Researcher: The starting design is a nanobody against RadB, an archaeal DNA repair and recombination protein.

Target: MRIPLGCRSLDELLGGGFESGAITELFGEGGSGKTNICLQLARNVAREGLKVIYIDTEGVSLERLEQMCSEGGDFEDVLKRILFFEPYSLKEQERSVERAIKITEAEVGVGLVVLDSATVFYRMSLGRGRDERERHILAKMTLELLKLARQRDIPVVITTQVYSHRDGADVMPIGGHSLSHNAKTIIKLEKAGEKGLRRAILVKHRSRPSDLSALFLLTQRGVEDLPQGSEEGE

Nanobody: EVQLVESGGGLVQAGGSLGLSCSASGLGLSIKVAGWYRQAPGKQREFVARIISSGRTNYADTVKGRFTISRDNAKNTVYLQMNSLKPEDTAVYYCSSTFDNDEEYWGQGTLVTVSS

A model of the two together, with the target as the first chain:
């Protein structure tokens, strides 16, 4: 079962939307659209009458969520169904994941778990002689979230930060292969010009070719398709 | 007062089929989410299936392809059709529903026994 974002180009890239029973990983630089996608998905799940657990290390703007709800006039109803955790350390993040798992196991009505971002506190600790221990903590959290996704047949979305491997070269998700190994679908997000234009690149998918891509817009209302007539010539 | 009543449990041979139902009664509340859980002797309660108001469904891996959840809005009833039953499906099956007030309610359970 897949949950659509409501942006046709992204939903088609994903084979219909975000897959229940699996982890989807979004990675990209700041401003690439990771949090916007997470918020819009959370809104859509909340509109179905389901609860969302949102672990927020990024400082999510409630004003942005309100903008995404403006056409529906339902911001307060949506907000009531989203349970935010706001950890300020890796230890608090780990506790938030444990609580998210317990709540989801106890309640039939949870429909989505978001970890945005999985890697911000890991990145802060790099180079302090604890990299292996904290990498194990991240891997454990991701494995527990994968088990939850499978057991409850719900989507789990994680976002990760990136580093540049070389000058102007490809960007890579922080946390390496161990975090990405548990994600069934991995999407790279990047800026694709000016004024809200973004590109999503399918890096890993169980049933679709890698390196397919889609363009989308970040607008005041959220994540949207390009206007009609964006077809390329030739 | 909302009450959930399960029915349809019983003894069935392995490979057989059984249909469970869960009827909701109460003051005009609409079901938003309905689901089935089960608890085998000596084990923790586990998720089986759920259906939401849009008709979208979710299943535990252990029952996918064998069990089907459905609902009849006119009767305010939720069903679980269980096919290709196995001895490990032996459990007390509980109906759970979340209503317009976002509160979750549980039935008393119905026993399903699958014999070899």
């Amino acid at each position: 079962m897949r949950i659509p974002l409501g942006c046709r180009s992204l939903d088609e890239l994903l084979g219909g939307g975000f897959e229940s029973g699996a982890i989807t990983e979004l990675f990209g630089e700041g401003g690439s659209g990771k949090t916007n996608i997470c918020l819009q998905l959370a809104r859509n799940v909340a509109r179905e009458g389901l609860k969302v657990i949102y672990i927020d290390t990024e400082g999510v703007s409630l004003e942005r969520l309100e903008q995404m709800c403006s056409e529906g006039g339902d911001f307060e109803d949506v907000l009531k169904r989203i349970l935010f955790f706001e950890p300020y350390s890796l230890k608090e993040q780990e506790r938030s994941v444990e609580r998210a798992i317990k709540i989801t196991e106890a309640e039939v009505g949870v429909g989505l778990v978001v970890l945005d971002s999985a890697t911000v506190f890991y990145r802060m600790s790099l180079g302090r002689g604890r990299d292996e221990r904290e990498r194990h903590i991240l891997a454990k959290m991701t494995l527990e979230l994968l088990k939850l996704a499978r057991q409850r047949d719900i989507p789990v979305v994680i976002t990760t930060q990136v580093y540049s491997h070389r000058d102007g070269a490809d960007v890579m998700p922080i946390g390496g292969h161990s975090l990405s190994h548990n994600a069934k679908t991995i999407i790279k997000l990047e800026k694709a010009g000016e004024k809200g234009l973004r590109r999503a690149i399918l890096v890993k998918h169980r049933s679709r070719p890698s390196d397919l891509s889609a363009l989308f817009l970040l607008t005041q209302r959220g994540v949207e398709d390009l206007p009609q007539g964006s077809e390329e010539g030739e | 007062e909302v009450q959930l009543v399960e029915s349809g449990g019983g003894l069935v041979q392995a490979g057989g089929s059984l249909g469970l139902s869960c009827s909701a009664s109460g003051l005009g509340l609409s079901i938003k989410v309905a689901g089935w859980y089960r608890q085998a002797p000596g084990k923790q309660r586990e998720f089986v299936a759920r259906i939401i108001s849009s008709g979208r469904t979710n299943y535990a891996d252990t029952v996918k392809g064998r069990f089907t959840i459905s609902r009849d809005n006119a009767k305010n009833t939720v069903y679980l059709q269980m096919n290709s039953l196995k001895p490990e499906d032996t459990a007390v099956y509980y109906c759970s529903s979340t209503f317009d007030n976002d509160e979750e309610y549980w039935g008393q359970g119905t026993l399903v026994t699958v014999s070899s």

How does it sit?

Modeller: It has no reliable placement on RadB. Every structure and outcome here is computed, and none is measured. Numbering is sequential along each chain. Substitutions are always in the nanobody, and each mutant is compared with the incumbent, the best design so far.

Researcher: Assume Lys32→Trp in CDR1 and Tyr59→His in CDR2 are introduced. Is binding predicted to drop?

Modeller: Yes, it is predicted to drop. Neither design settles into a credible pose, so contacts cannot say why. The starting design stays.

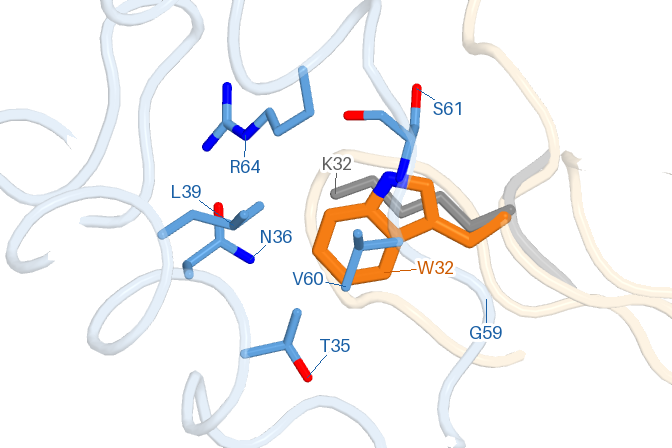
Lys32→Trp near target Asn36, Val60 and Arg64, with the old binder overlaid on the new pose, the old side chain gray, the new orange and target residues blue. Dashes in these pictures mark polar contacts in a single prediction; the description keeps to bonds found in a majority of the models.

Researcher: Claim: a mutant with Thr57→Asn in CDR2 and Glu104→Gln in CDR3 binds about as well as the incumbent. True or false?

Modeller: False; it is predicted to bind far better and becomes the incumbent. A defined pose appears. Gln104 hydrogen-bonds to the backbone of target Ala106 and Val108 and rests against Glu107 and Val108, while Asn57 only grazes target Met1. A neutral amide plausibly suits this acidic stretch better than a carboxylate, though neither substitution is tested alone.

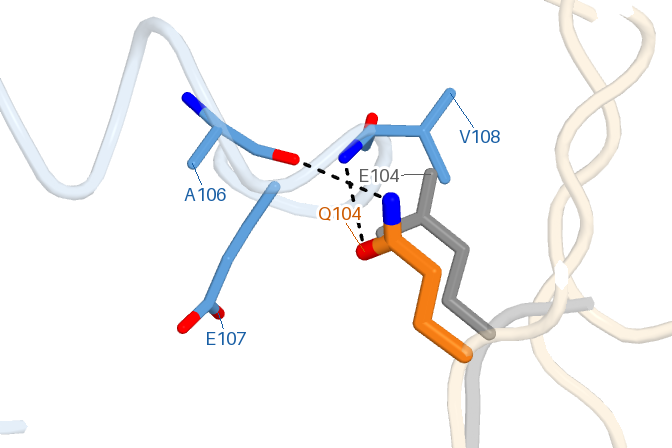
Glu104→Gln with target Ala106, Glu107 and Val108.

Researcher: Statement: Ile52→Pro in CDR2 would impair recognition. True?

Modeller: True; predicted recognition is severely impaired. Ile52 lies against target Glu48 and Leu50, and with proline the pose becomes uncertain. Proline probably gives up that packing and may distort the backbone.

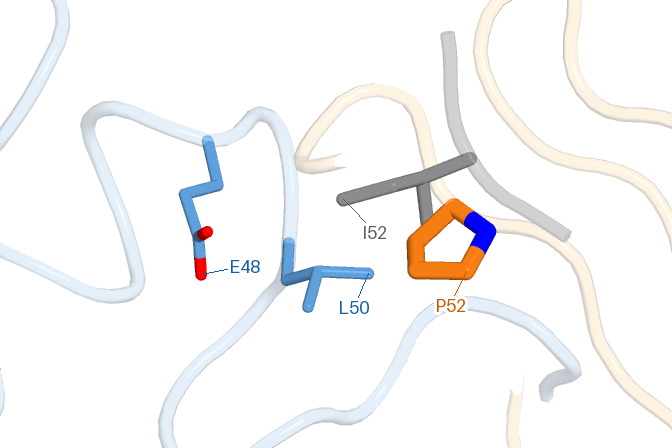
Ile52→Pro overlaid on the earlier pose, with target Glu48 and Leu50.

Researcher: Which way do Ser96→Arg and Asp102→Thr, both in CDR3, shift affinity?

Modeller: Downward; predicted affinity falls steeply. Ser96 lightly touches target Val108, and Asp102 target Arg81, but the mutant has no dependable pose. Arginine may crowd the valine, or threonine may forfeit a charge attraction.

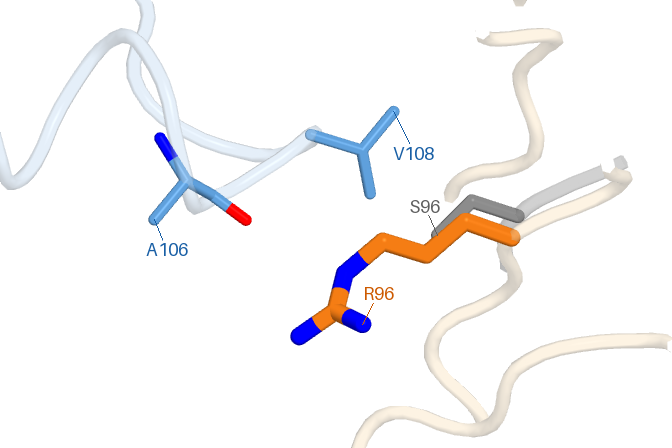
Ser96→Arg with target Ala106 and Val108.

Researcher: Does Gly35→Ser in CDR1 hurt binding?

Modeller: Yes, badly, in the prediction. Gly35 just brushes target Val108, yet serine leaves the nanobody without a clear placement. There seems to be no room for even a small side chain.

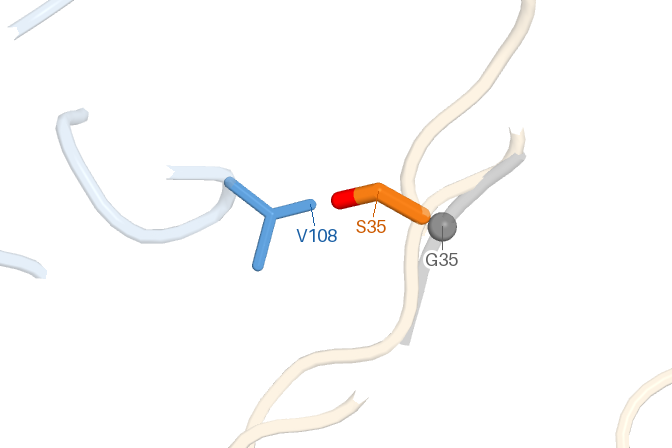
Gly35→Ser overlaid on the earlier pose, with target Val108.

Researcher: Suppose Val33→Ile is present in CDR1. Is this a poorer binder?

Modeller: No, it is predicted to be a better one, and it is carried forward. Valine packs against target Val108 and Gly109; isoleucine keeps both and also reaches target Leu50. The extra carbon likely fills out a hydrophobic contact.

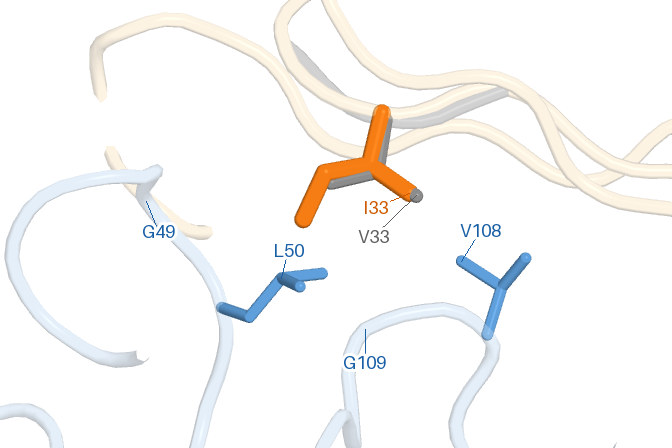
Val33→Ile with target Leu50, Val108 and Gly109.

Researcher: Assume Arg50→Phe and Asn58→Ala are introduced in CDR2. Is binding predicted to drop?

Modeller: Yes, sharply. The nanobody's Arg50 hydrogen-bonds to the backbone of target Val108 and Val110 and leans on Val108, despite the like charge of target Arg152 nearby. Asn58 packs on target Asp153 and bonds to its backbone. Neither new side chain can hydrogen-bond, which may explain why the pose is lost.

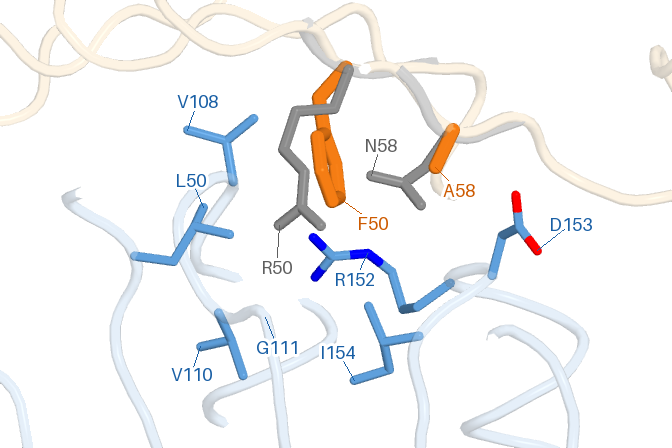
Arg50→Phe and Asn58→Ala overlaid on the earlier pose, with target Val108, Val110, Arg152 and Asp153.

Researcher: Claim: adding Ser53→Ala in CDR2 and Thr98→Val in CDR3 leaves binding about equal. True or false?

Modeller: False; the mutant is predicted to bind better, and both substitutions are kept. Position 53 has no persistent target contact with either residue, and position 98 skims target Val108 before and after. Each substitution removes a hydroxyl, but the contacts do not explain the gain.

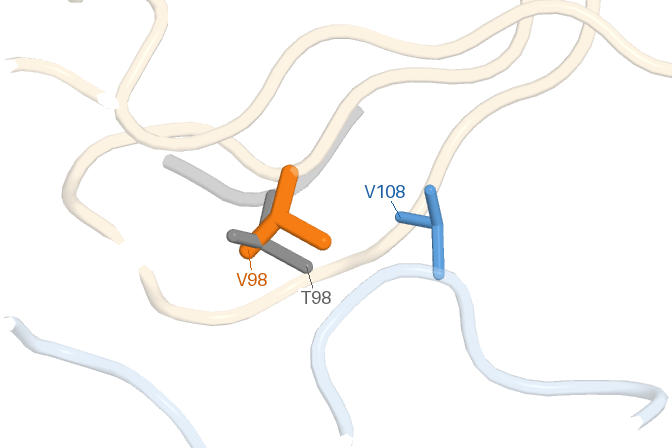
Thr98→Val with target Val108.

Researcher: Statement: Ile52→Tyr would impair recognition. True?

Modeller: True; recognition is predicted to suffer greatly. The packing on target Glu48 and Leu50 gives way to an uncertain pose. Taken with proline, this suggests the site needs isoleucine's shape and tolerates rings poorly.

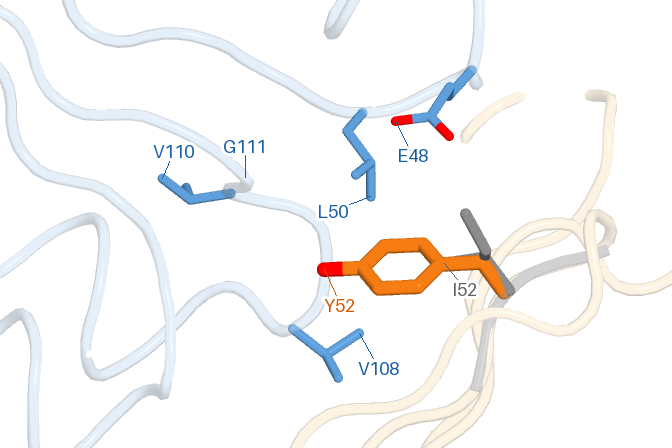
Ile52→Tyr overlaid on the earlier pose, with target Glu48, Leu50 and Val108.

Researcher: Predict how Ser54→Asn in CDR2 with Gln104→Asp shifts affinity.

Modeller: Downward; affinity is expected to fall a long way, with no reliable pose left. Ser54 only grazes target Glu48, whereas Gln104 bonds to the backbone of target Ala106 and Val108. Aspartate cannot donate hydrogen bonds and restores a negative charge near target Glu107. That fits the earlier glutamate, although Asn54 may contribute.

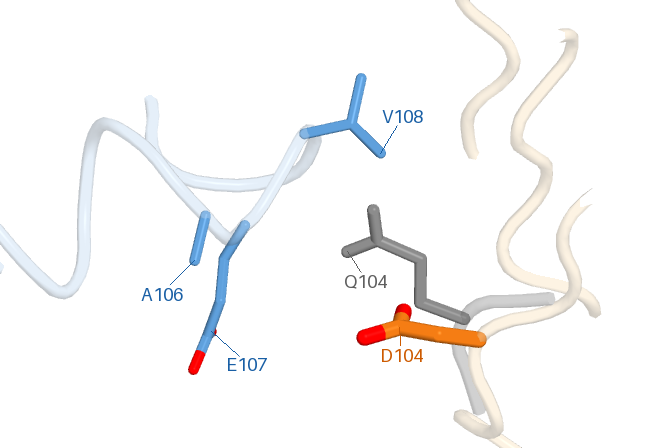
Gln104→Asp overlaid on the earlier pose, with target Ala106, Glu107 and Val108.

Researcher: Do Gly35→Ala and Arg50→Lys together hurt binding?

Modeller: Yes, predicted binding is much weaker, and the placement becomes doubtful. Alanine, like serine, may crowd target Val108. Lysine keeps the charge but lacks arginine's broad guanidinium group for bridging the backbone of target Val108 and Val110. Either could be responsible.

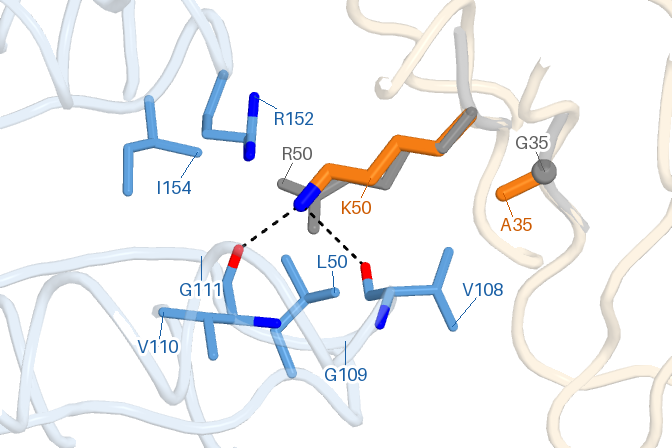
Arg50→Lys and Gly35→Ala with target Val108, Val110 and Arg152.

Researcher: Suppose Arg56→Ile and Tyr59→Asp are present in CDR2. Is this a poorer binder?

Modeller: Yes, a far poorer one by prediction, without a settled pose. Arg56 forms a salt bridge with target Glu48 and lies against target Met1 and Ile3; isoleucine cannot supply that charge. Tyr59 bonds through its backbone to target Asp153, which an aspartate might repel.

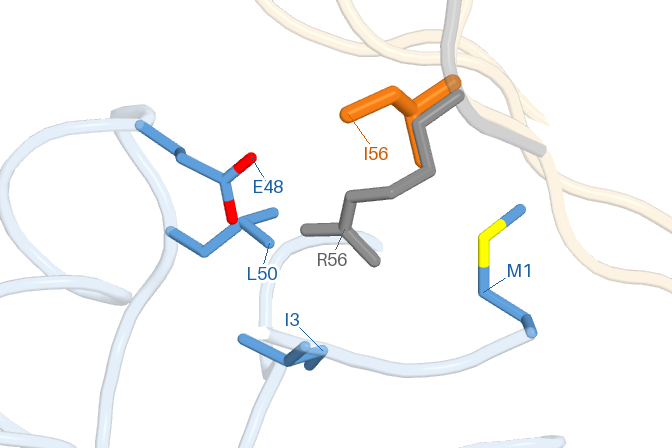
Arg56→Ile overlaid on the earlier pose, with target Met1, Ile3 and Glu48.

Researcher: Assume Ile33→Phe and Asp102→Asn are introduced. Is binding predicted to drop?

Modeller: Yes, heavily, and no convincing pose remains. Ile33 fits against target Leu50 and Val108, where phenylalanine may be too bulky. In this incumbent, Asp102 forms salt bridges with target Lys80 and Arg81, which neutral asparagine cannot make. The two effects cannot be separated.

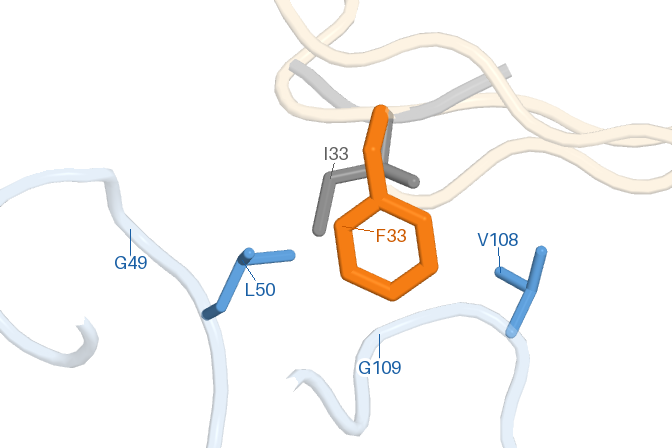
Ile33→Phe overlaid on the earlier pose, with target Leu50, Val108 and Gly109.

Researcher: Claim: the mutant with Tyr59→Leu and Gln104→Gly binds about as well as the incumbent. True or false?

Modeller: False; it is predicted to bind far worse. Leu59 only brushes target Asp153, losing the backbone hydrogen bond. Gly104 has no lasting contact, so glutamine's bonds and packing along target Ala106 to Val108 disappear. Simply avoiding a negative charge there is probably not enough.

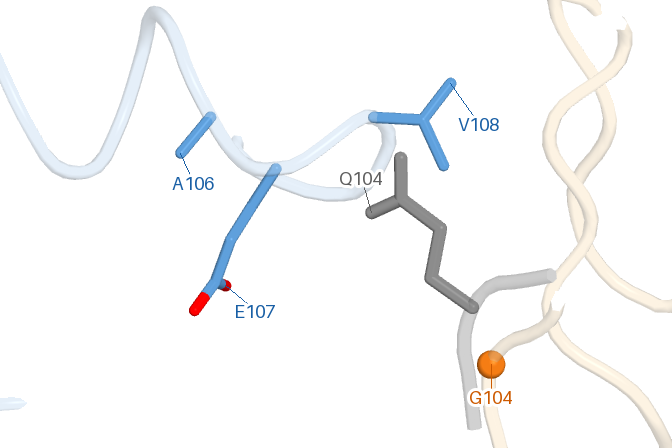
Gln104→Gly with target Ala106, Glu107 and Val108.

Researcher: Statement: Asn58→Tyr with Tyr59→Asn would impair recognition. True?

Modeller: True; modelled recognition is strongly impaired. Both original residues hydrogen-bond to target Asp153, and swapping them leaves no trustworthy pose. A ring at 58 may not fit where the small amide does, and Tyr59 may help hold its own backbone in place.

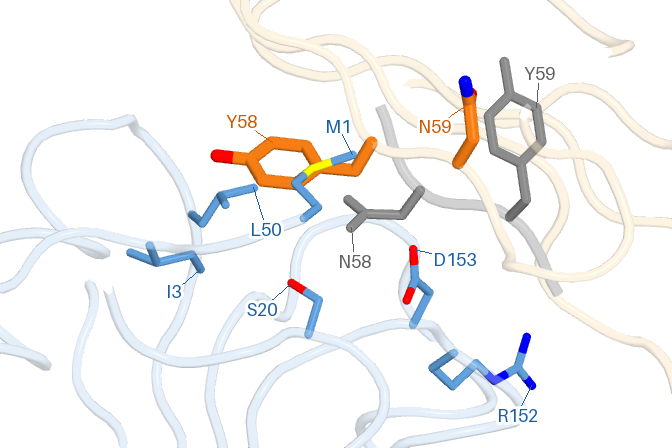
Asn58→Tyr and Tyr59→Asn with target Arg152 and Asp153.

Researcher: Which way does affinity move with Ile33→Val plus Asp100→Gly in CDR3?

Modeller: Downward, and predicted to fall far. Val33 still packs on target Leu50 and Val108, and position 100 makes no regular target contact either way, so contacts do not account for it. Valine is the less favored residue in the earlier comparison, and glycine might loosen the loop.

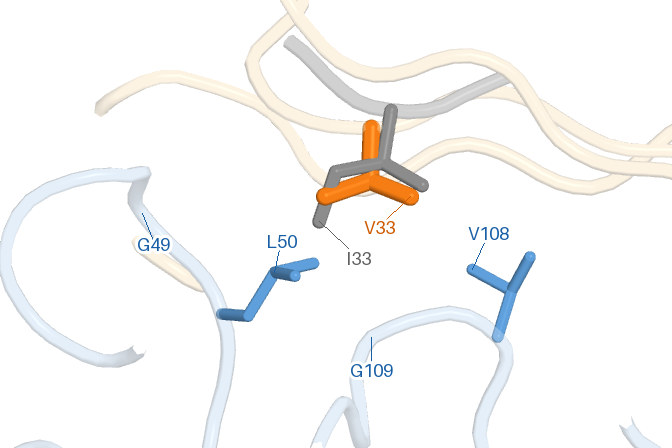
Ile33→Val with target Leu50, Val108 and Gly109.

Researcher: Do Ser96→Thr and Phe99→Leu in CDR3 hurt binding?

Modeller: No, they are predicted to help, and both are kept. Ser96 scarcely reaches target Val108, whereas Thr96 packs against it. Position 99 has no stable target contact before or after. The nanobody's framework Tyr37 also moves its hydrogen bond from the backbone of target Val108 to that of Glu105. Threonine's added methyl is a plausible cause, but it is not isolated.

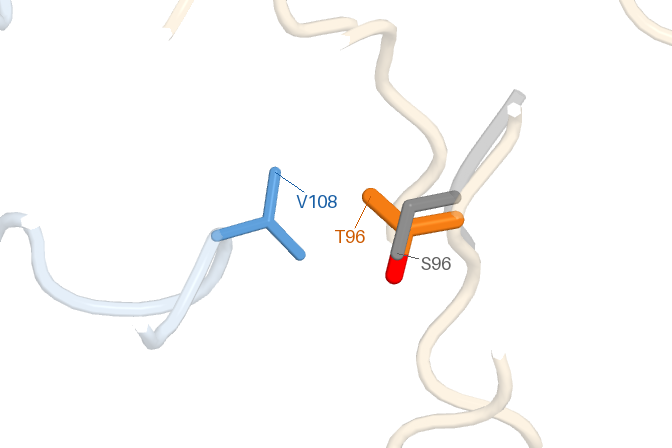
Ser96→Thr with target Val108.

Researcher: Which design is best overall?

Modeller: That mutant, which carries Val33→Ile, Ser53→Ala, Thr57→Asn, Ser96→Thr, Thr98→Val, Phe99→Leu and Glu104→Gln. It has a confidently modelled interface and is predicted to bind far better than the start.

Its sequence: EVQLVESGGGLVQAGGSLGLSCSASGLGLSIKIAGWYRQAPGKQREFVARIIASGRNNYADTVKGRFTISRDNAKNTVYLQMNSLKPEDTAVYYCTSVLDNDEQYWGQGTLVTVSS

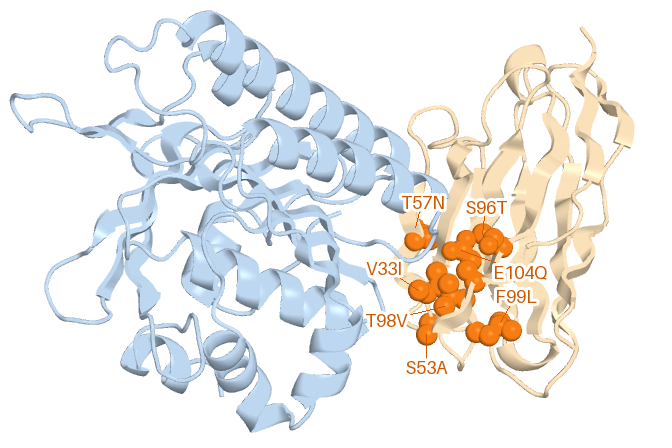
The whole final complex, with the target pale blue, the binder pale orange and side chains that differ from the start as orange spheres.

Researcher: What does this target want from a binder?

Modeller: The predictions favor a close fit around target Val108, provided by the nanobody's Ile33, Tyr37 and Thr96, with glycine leaving room at 35. Ile33 and Ile52 cover target Leu50. Exposed target backbone calls for hydrogen-bonding side chains: Gln104 for Ala106 and Val108, Arg50 for Val108 and Val110, and Asn58 for Asp153, which Tyr59's backbone also engages.

Complementary charges surround this core. The nanobody's Arg56 pairs with target Glu48, and its Asp102 with target Lys80 and Arg81. In the framework, Asp61 pairs with target Arg150 and Lys64 with target Asp153, while Phe47 rests on target Arg152.

The predictions most directly disfavor serine at 35 and proline or tyrosine at 52. On the weaker evidence of paired substitutions, they also argue against bulk at 33, 58 or 96, an acid or glycine at 104, and giving up Arg50, Arg56, Tyr59 or Asp102.